# Designing a nanobody against an anti-anti-sigma factor

The site on this anti-anti-sigma factor from a Moraxellaceae bacterium is built largely from strands, with greasy side chains interspersed among acids and bases. A binder must cover the nonpolar patches without stranding a charge away from water. Every structure and effect described here is predicted, and none rests on a binding measurement.

Target: MLKKEALHTPVETELSDDSLTLTIKIVGHFNFELAQEFRSSYEDSPAEIYAIDMRNSEYMDSSALGMLMIMRNLLGNDTIISIVNCTPQIEKILYIARLDKLFDIFSQSPKTINNVHQHPSTN

Starting nanobody: QVQLVETGGGLVQPGGSLKLSCAASGSISNLRYMGWYRQAPGKQRELVATMILDKTLISEDSVKGRFTISRDNAKNTVYLQMNSLKPEDTAVYYCNAMADRDSGLEYWGQGTQVTVSS

Structure prediction before any mutation:
């Protein structure tokens, strides 16, 4: 049995029907190995709103933080960029690095108290 | 303090439609994001659709073209119009909201069950 598509691509994209929203799905480790594919996902996009979907990524490192900073810089300060479906570990990394100042960050369904999820704080 | 209450779930046949509503109450002068997630049995909760101010963000391929999100700012309510429903849309649907990045808080509803079955 030949295997043509053994694995999904590490960066998958979907542009909305009105071309205003681009969803970028990260699969696997979010690290420097994705740099070119991640950059290519957004650099020529007509979108005004970007969502980075982390549901299938449980790992990111400092190179991924750098890649996000490059994205912010290239798209400009007025572009809405969300990071959605963050695991607790990813959310903590993003908050420690203060990416909450530049990105709208959403948890995947963390623990709640009275139906409120409080984002991590830094030390 | 913000509370979110979902309504509109239920049992529907394949191909049918439902409209979910989520009303926000409390200190809600500036909910920048309002949206919908769902969680099917044995699966992770996933983003279905969200609105950022008056713009729509949809990240789930399987609902594209079938589900439409909208808001009524006067009522602080977000809606999810679900058409052409399929058995795989069966899940608990949760409302989610966030005022802004500086709030540090995401608000969640208790969820409403949607079951698509003949």
């Amino acid at each position: 049995m030949l295997k043509k598509e053994a694995l999904h691509t590490p960066v998958e994209t979907e542009l909305s029907d009105d071309s205003l929203t681009l969803t970028i799905k990260i699969v696997g480790h979010f690290n420097f190995e994705l740099a070119q594919e991640f950059r290519s996902s957004y650099e020529d996009s007509p979108a005004e709103i970007y969502a980075i979907d982390m549901r299938n990524s449980e790992y990111m490192d400092s190179s991924a933080l750098g890649m996000l900073m490059i994205m912010r810089n290239l798209l400009g300060n007025d572009t809405i960029i969300s990071i959605v479906n963050c695991t607790p570990q990813i959310e903590k990394i993003l908050y420690i690095a203060r990416l909450d100042k530049l990105f709208d960050i959403f948890s995947q369904s963390p623990k709640t108290i009275n139906n409120v999820h409080q984002h991590p704080s830094t030390n | 303090q913000v509370q979110l209450v979902e309504t509109g779930g239920g049992l529907v046949q394949p191909g049918g439609s439902l409209k979910l509503s989520c009303a926000a109450s409390g200190s809600i002068s500036n909910l920048r994001y309002m949206g919908w997630y769902r969680q099917a049995p044995g699966k992770q909760r996933e983003l279905v659709a969200t609105m950022i101010l008056d713009k729509t963000l949809i990240s789930e391929d399987s609902v594209k073209g079938r589900f439409t999100i909208s808001r009524d700012n006067a009522k602080n309510t977000v809606y999810l119009q679900m058409n052409s429903l399929k058995p795989e849309d069966t899940a608990v649907y949760y409302c989610n909201a966030m005022a802004d990045r500086d709030s540090g808080l995401e608000y969640w509803g208790q969820g409403t069950q949607v079951t698509v079955s003949s």

Numbering is sequential along each chain and follows no antibody scheme. All swaps are in the nanobody, and each candidate is compared with the baseline, the best design so far.

## CDR3 and its surroundings

What happens with R101→F + L105→F, both in CDR3? The candidate is expected to be a much weaker binder. R101 forms a salt bridge with target D104 and a hydrogen bond to the backbone of target D100, while L105 rests on target V116 and Q118. Phenylalanine can make neither polar link, but no reliable pose emerges to show which swap matters.

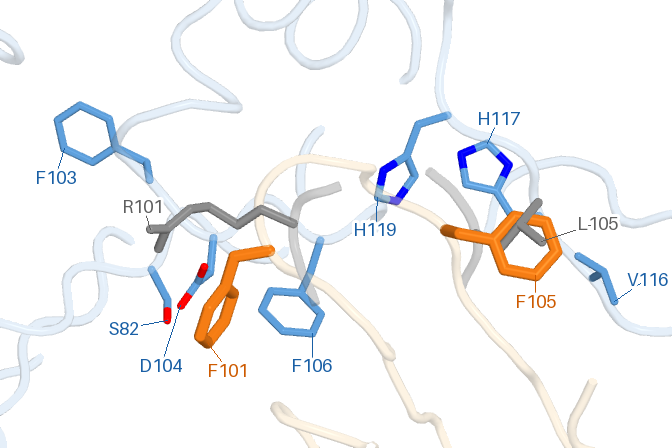
R101→F + L105→F laid onto the baseline pose near target F103, D104 and V116, with old side chains gray, new ones orange and target residues blue. Dashes in these pictures mark polar contacts in a single prediction; the discussion ignores those that don't recur across predictions.

How does M98→L + L105→I, also in CDR3, fare? It comes out behind in the prediction. M98 lies against target F106, and L105 against target V116 and Q118. Both swaps preserve nonpolar character, so shape may be the issue, though the new contacts are uncertain.

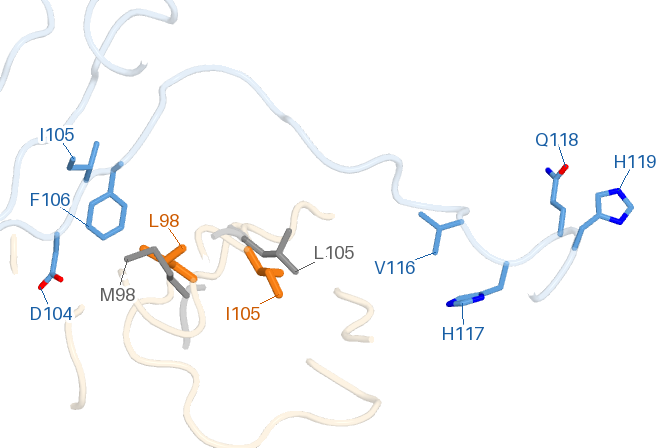
M98→L + L105→I with target F106, V116 and Q118.

What about L57→I in CDR2 with M98→L + R101→S? This is a far poorer predicted binder. L57 covers target T21 and A51, M98 meets target F106, and serine lacks the reach and charge that R101 offers target D104. The candidate cannot be placed with confidence, and the blame cannot be divided.

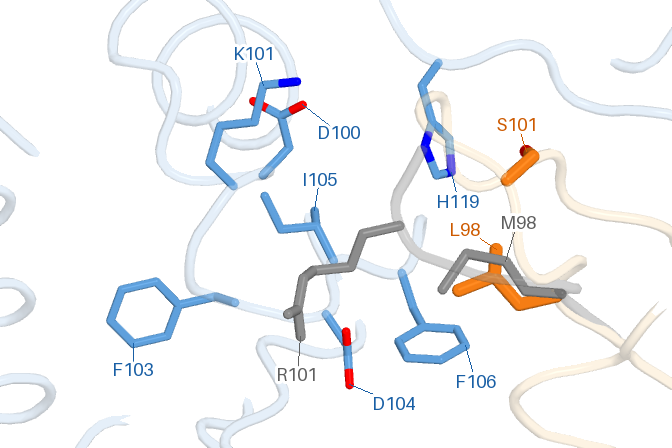
M98→L + R101→S laid onto the baseline pose near target D100, D104 and F106.

What follows from I58→A + S59→Q in CDR2 with L105→V? The set is predicted to be very damaging. I58 only grazes target T23, and S59 target K25, D53 and R55. Valine shortens the side chain facing target V116, but without a dependable pose the cause stays open.

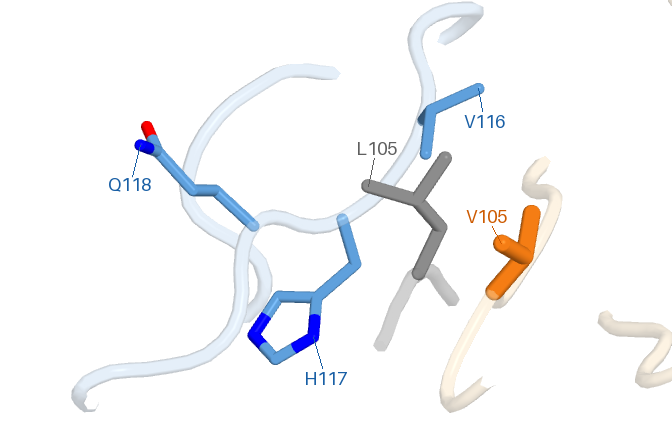
L105→V with target V116, H117 and Q118.

What does D102→E do in CDR3? It is predicted to be tolerated, with no real gain. D102 pairs with target K101, whereas the longer glutamate finds no lasting partner. Binder R101 gains a hydrogen bond to the backbone of target K101, and binder E106 loses one to target S107. The lost salt bridge seems dispensable, and the baseline stays.

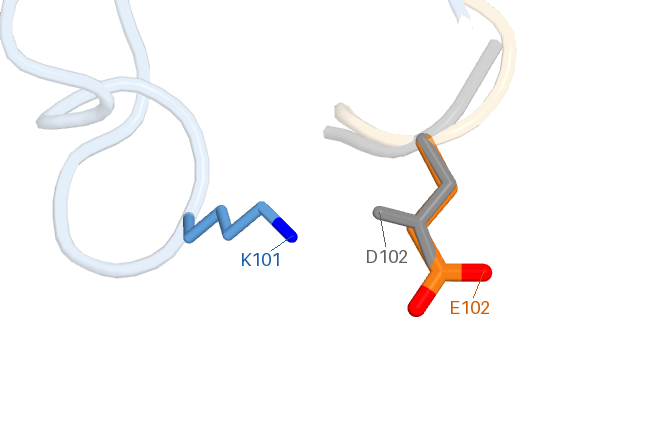
D102→E with target K101.

How does R32→L in CDR1 with Y107→R in CDR3 compare? It falls far behind in the prediction. R32 brushes target I80 and D104, and Y107 leans on target V116. Removing a positive charge near an acid could hurt, as could putting one against valine, but the pose is too uncertain to say.

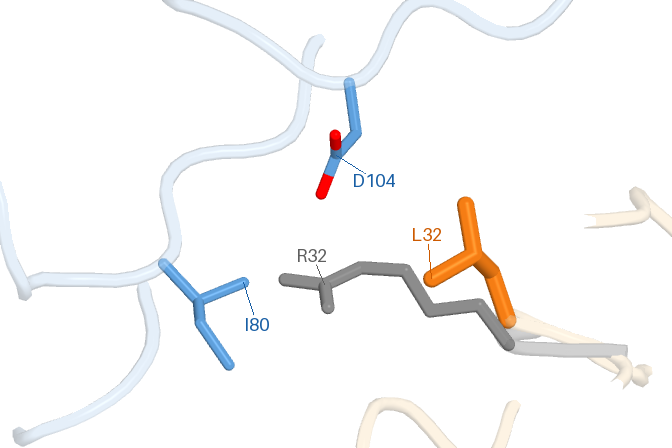
R32→L laid onto the baseline pose near target I80 and D104.

## CDR2 and the target's strands

What is the effect of I58→R + S59→H + M98→I? A much weaker binder is expected. Two lightly engaged CDR2 residues become larger and, at 58, charged, while the flexible methionine on target F106 becomes branched. Crowding is conceivable, though no trustworthy complex is available to show it.

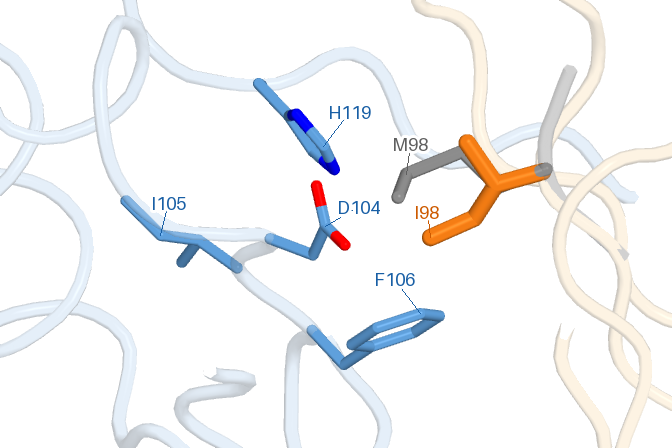
M98→I laid onto the baseline pose near target D104, F106 and H119.

How about I52→T + S59→E in CDR2 with N96→D in CDR3? The result is a poorer predicted binder, with no settled pose. Threonine offers target I80 less nonpolar surface than I52 does. The new acids replace residues that skim target D53 and F106, respectively, and neither is an obvious partner for a negative charge.

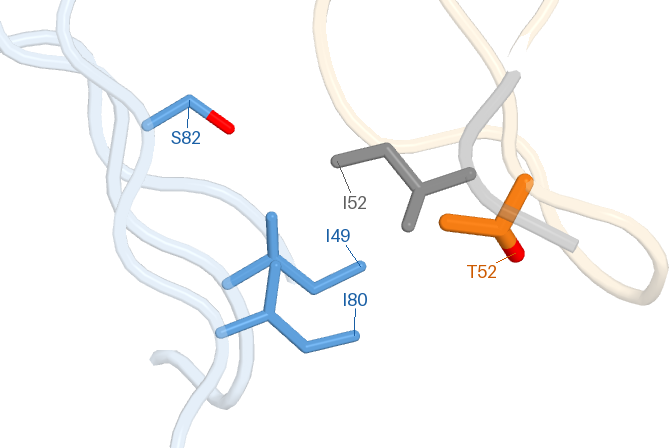
I52→T laid onto the baseline pose near target I49, I80 and S82.

What do I52→P + S59→I bring to CDR2? They come out ahead in the prediction and form the new baseline. P52 keeps the contact with target I80 and adds target I49. I59 lightly touches target T23, A51, D53, V84 and N85. Binder Y33 now reaches target I80, and binder Y37 meets target F106 and the backbone of S107. Better nonpolar coverage may outweigh the loss of both CDR3 salt bridges and a backbone bond to target H119, though neither swap is tested alone.

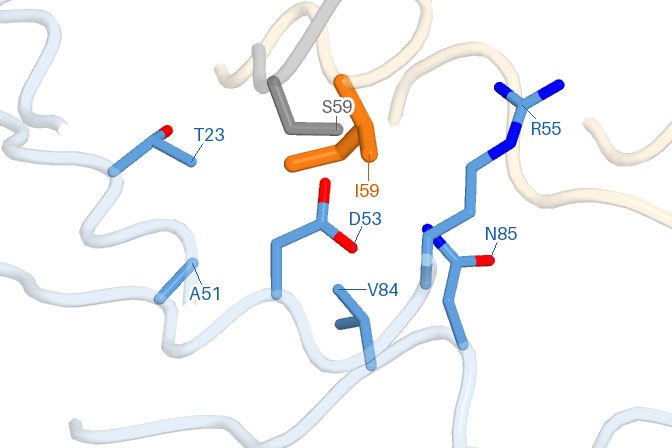
S59→I with target T23, A51, D53 and V84.

## Loop positions at the rim

What does L31→F do in CDR1? It is predicted to be advantageous and is carried forward. Neither side chain holds a contact with the target. Binder R101 regains its salt bridge with target D104 and gives up hydrogen bonds to target N77, so the ring may act indirectly through loop shape.

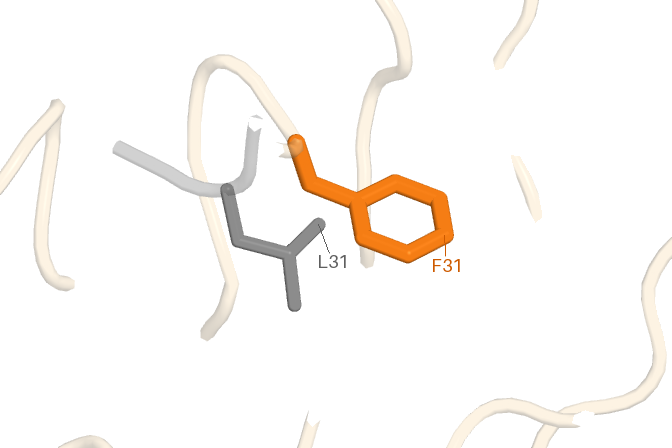
L31→F, with no target residue close enough to draw.

And D54→G in CDR2? This is expected to be a weaker binder. Neither residue engages the target, and hydrogen bonds to target Q108 and H119 even appear elsewhere. The contacts do not explain the decline; glycine may make the loop too flexible.

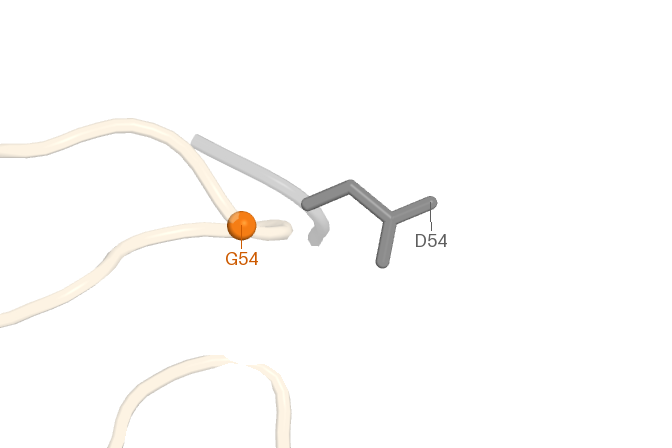
D54→G, with no target residue close enough to draw.

What happens with L105→I alone? The prediction is essentially level, and the swap is not kept. In this baseline L105 has no persistent contact, and isoleucine only grazes target V116, apparently too little to matter.

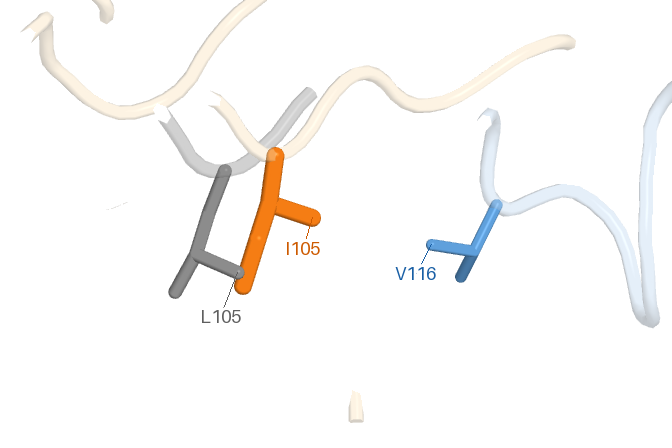
L105→I with target V116.

## Where CDR2 and CDR3 meet the target

How does K55→W in CDR2 with R101→Y fare? It is predicted to be severely damaging, and no credible pose results. K55 pairs with target E48 and lays its chain across target I49 and I80, while R101 pairs with target D104. Aromatic rings can replace neither salt bridge, a plausible reason for the drop.

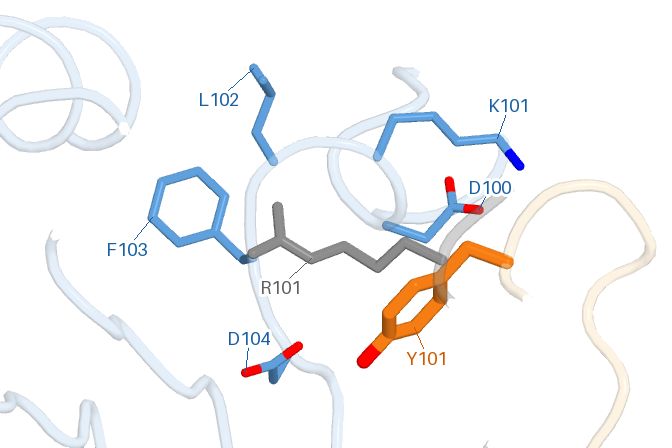
R101→Y laid onto the baseline pose near target K101, L102 and D104.

What does D102→E do on the present baseline? It is neither a better nor a poorer predicted binder, and is left out. A backbone hydrogen bond to target K101 gives way to a glancing contact, perhaps offset by new contacts with target D104, Q108 and H119.

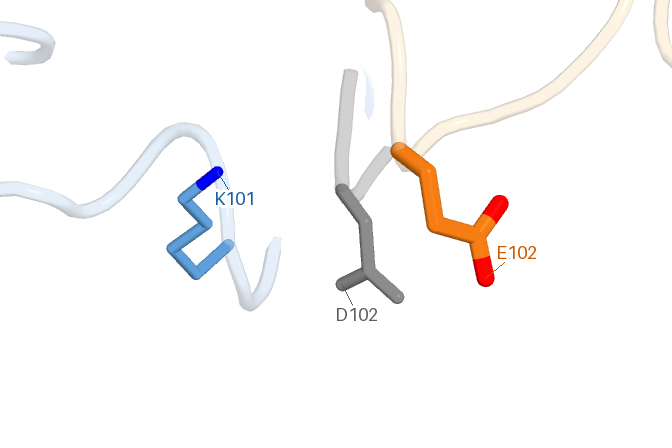
D102→E with target K101.

What about T50→K in CDR2? It comes out behind in the prediction. Both residues lie against target F106, so the contact survives. The likely cost is drawing lysine's charge out of water beside a nonpolar ring.

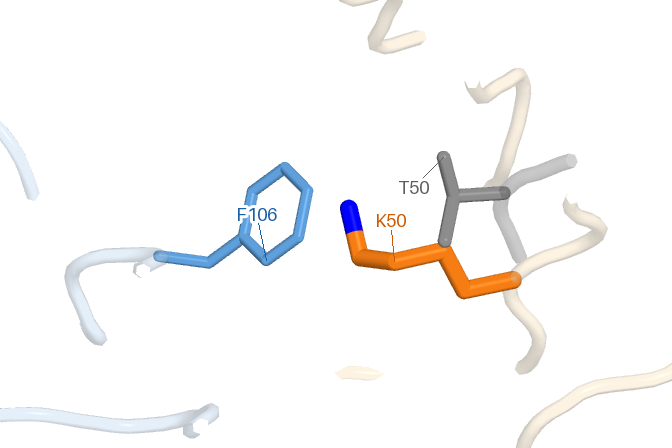
T50→K with target F106.

How does P52→M + L53→I in CDR2 with R101→H compare? It is a much poorer predicted binder. P52 and L53 both rest on target I80, and histidine, short and mostly neutral, is ill suited to replace R101 opposite target D104. The pose is unresolved, so any of the swaps could contribute.

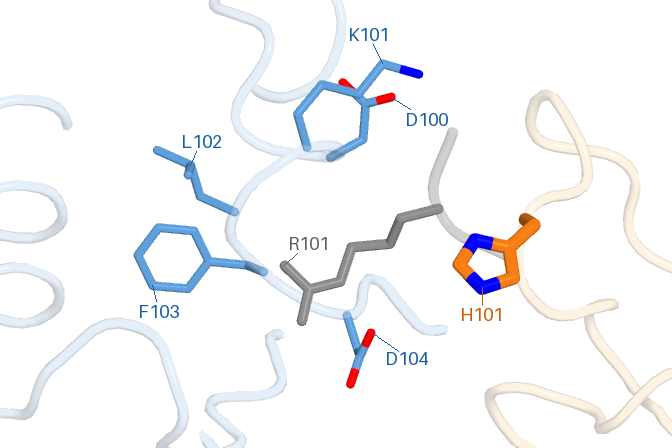
R101→H laid onto the baseline pose near target D100, K101 and D104.

What comes of L53→K + D102→E + L105→I? This candidate is expected to be a stronger binder and becomes the baseline. K53 still lies on target I80, presumably through its hydrocarbon stem. E102 loses the backbone bond to target K101, and I105 brushes target V116, H117 and Q118. Binder L57 gains target I49, binder R101 and S103 gain hydrogen bonds to target D100 and Q118, and R101 escapes the like charge of target R72. Each CDR3 swap is neutral alone, which points to K53 or to the combination.

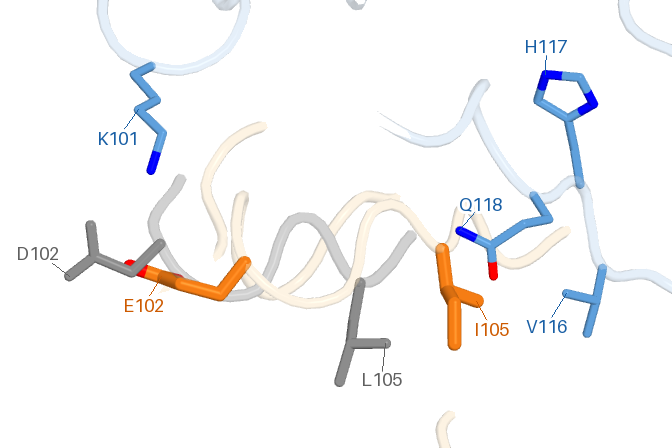
D102→E + L105→I with target K101, V116, H117 and Q118.

## What the target asks of a binder

The best design carries L31→F + I52→P + L53→K + S59→I + D102→E + L105→I. It is a far better predicted binder than the start, with a confidently modelled interface.

Final nanobody: QVQLVETGGGLVQPGGSLKLSCAASGSISNFRYMGWYRQAPGKQRELVATMPKDKTLIIEDSVKGRFTISRDNAKNTVYLQMNSLKPEDTAVYYCNAMADRESGIEYWGQGTQVTVSS

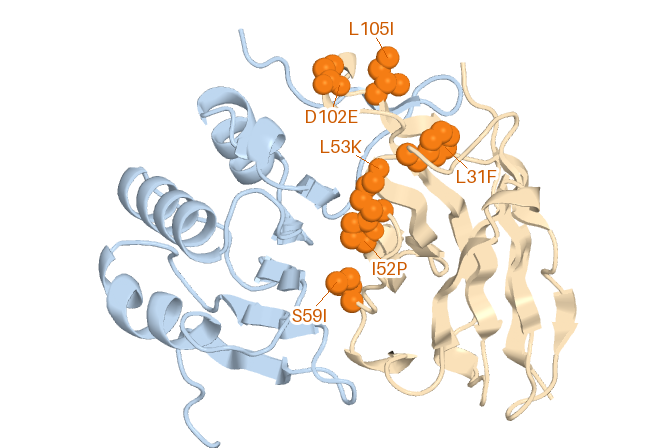
The final complex, with the target pale blue, the nanobody pale orange and changed side chains as orange spheres.

The predictions favor hydrocarbon cover for the target's greasy patches: P52, L57 and the stems of K53 and K55 over target I49 and I80, L47 and I59 on target V84, and Y33, L47 and an uncharged T50 around target F106. Binder E106 and W108 pair backbone to backbone with target H117 and N115, while Y107 covers target V116.

Around these patches, the modelled interface matches charges. Binder R32 and R101 face target D104, and binder K55, E60, D61 and K64 face target E48, R55, K25 and E14, respectively. Phenylalanine is favored at 31 despite making no steady contact, while 102 accepts either acid and 105 either leucine or isoleucine.

The predictions argue against lysine at 50 and glycine at 54. They also suggest keeping R101 and M98, since every candidate replacing either falls behind, although always alongside other swaps.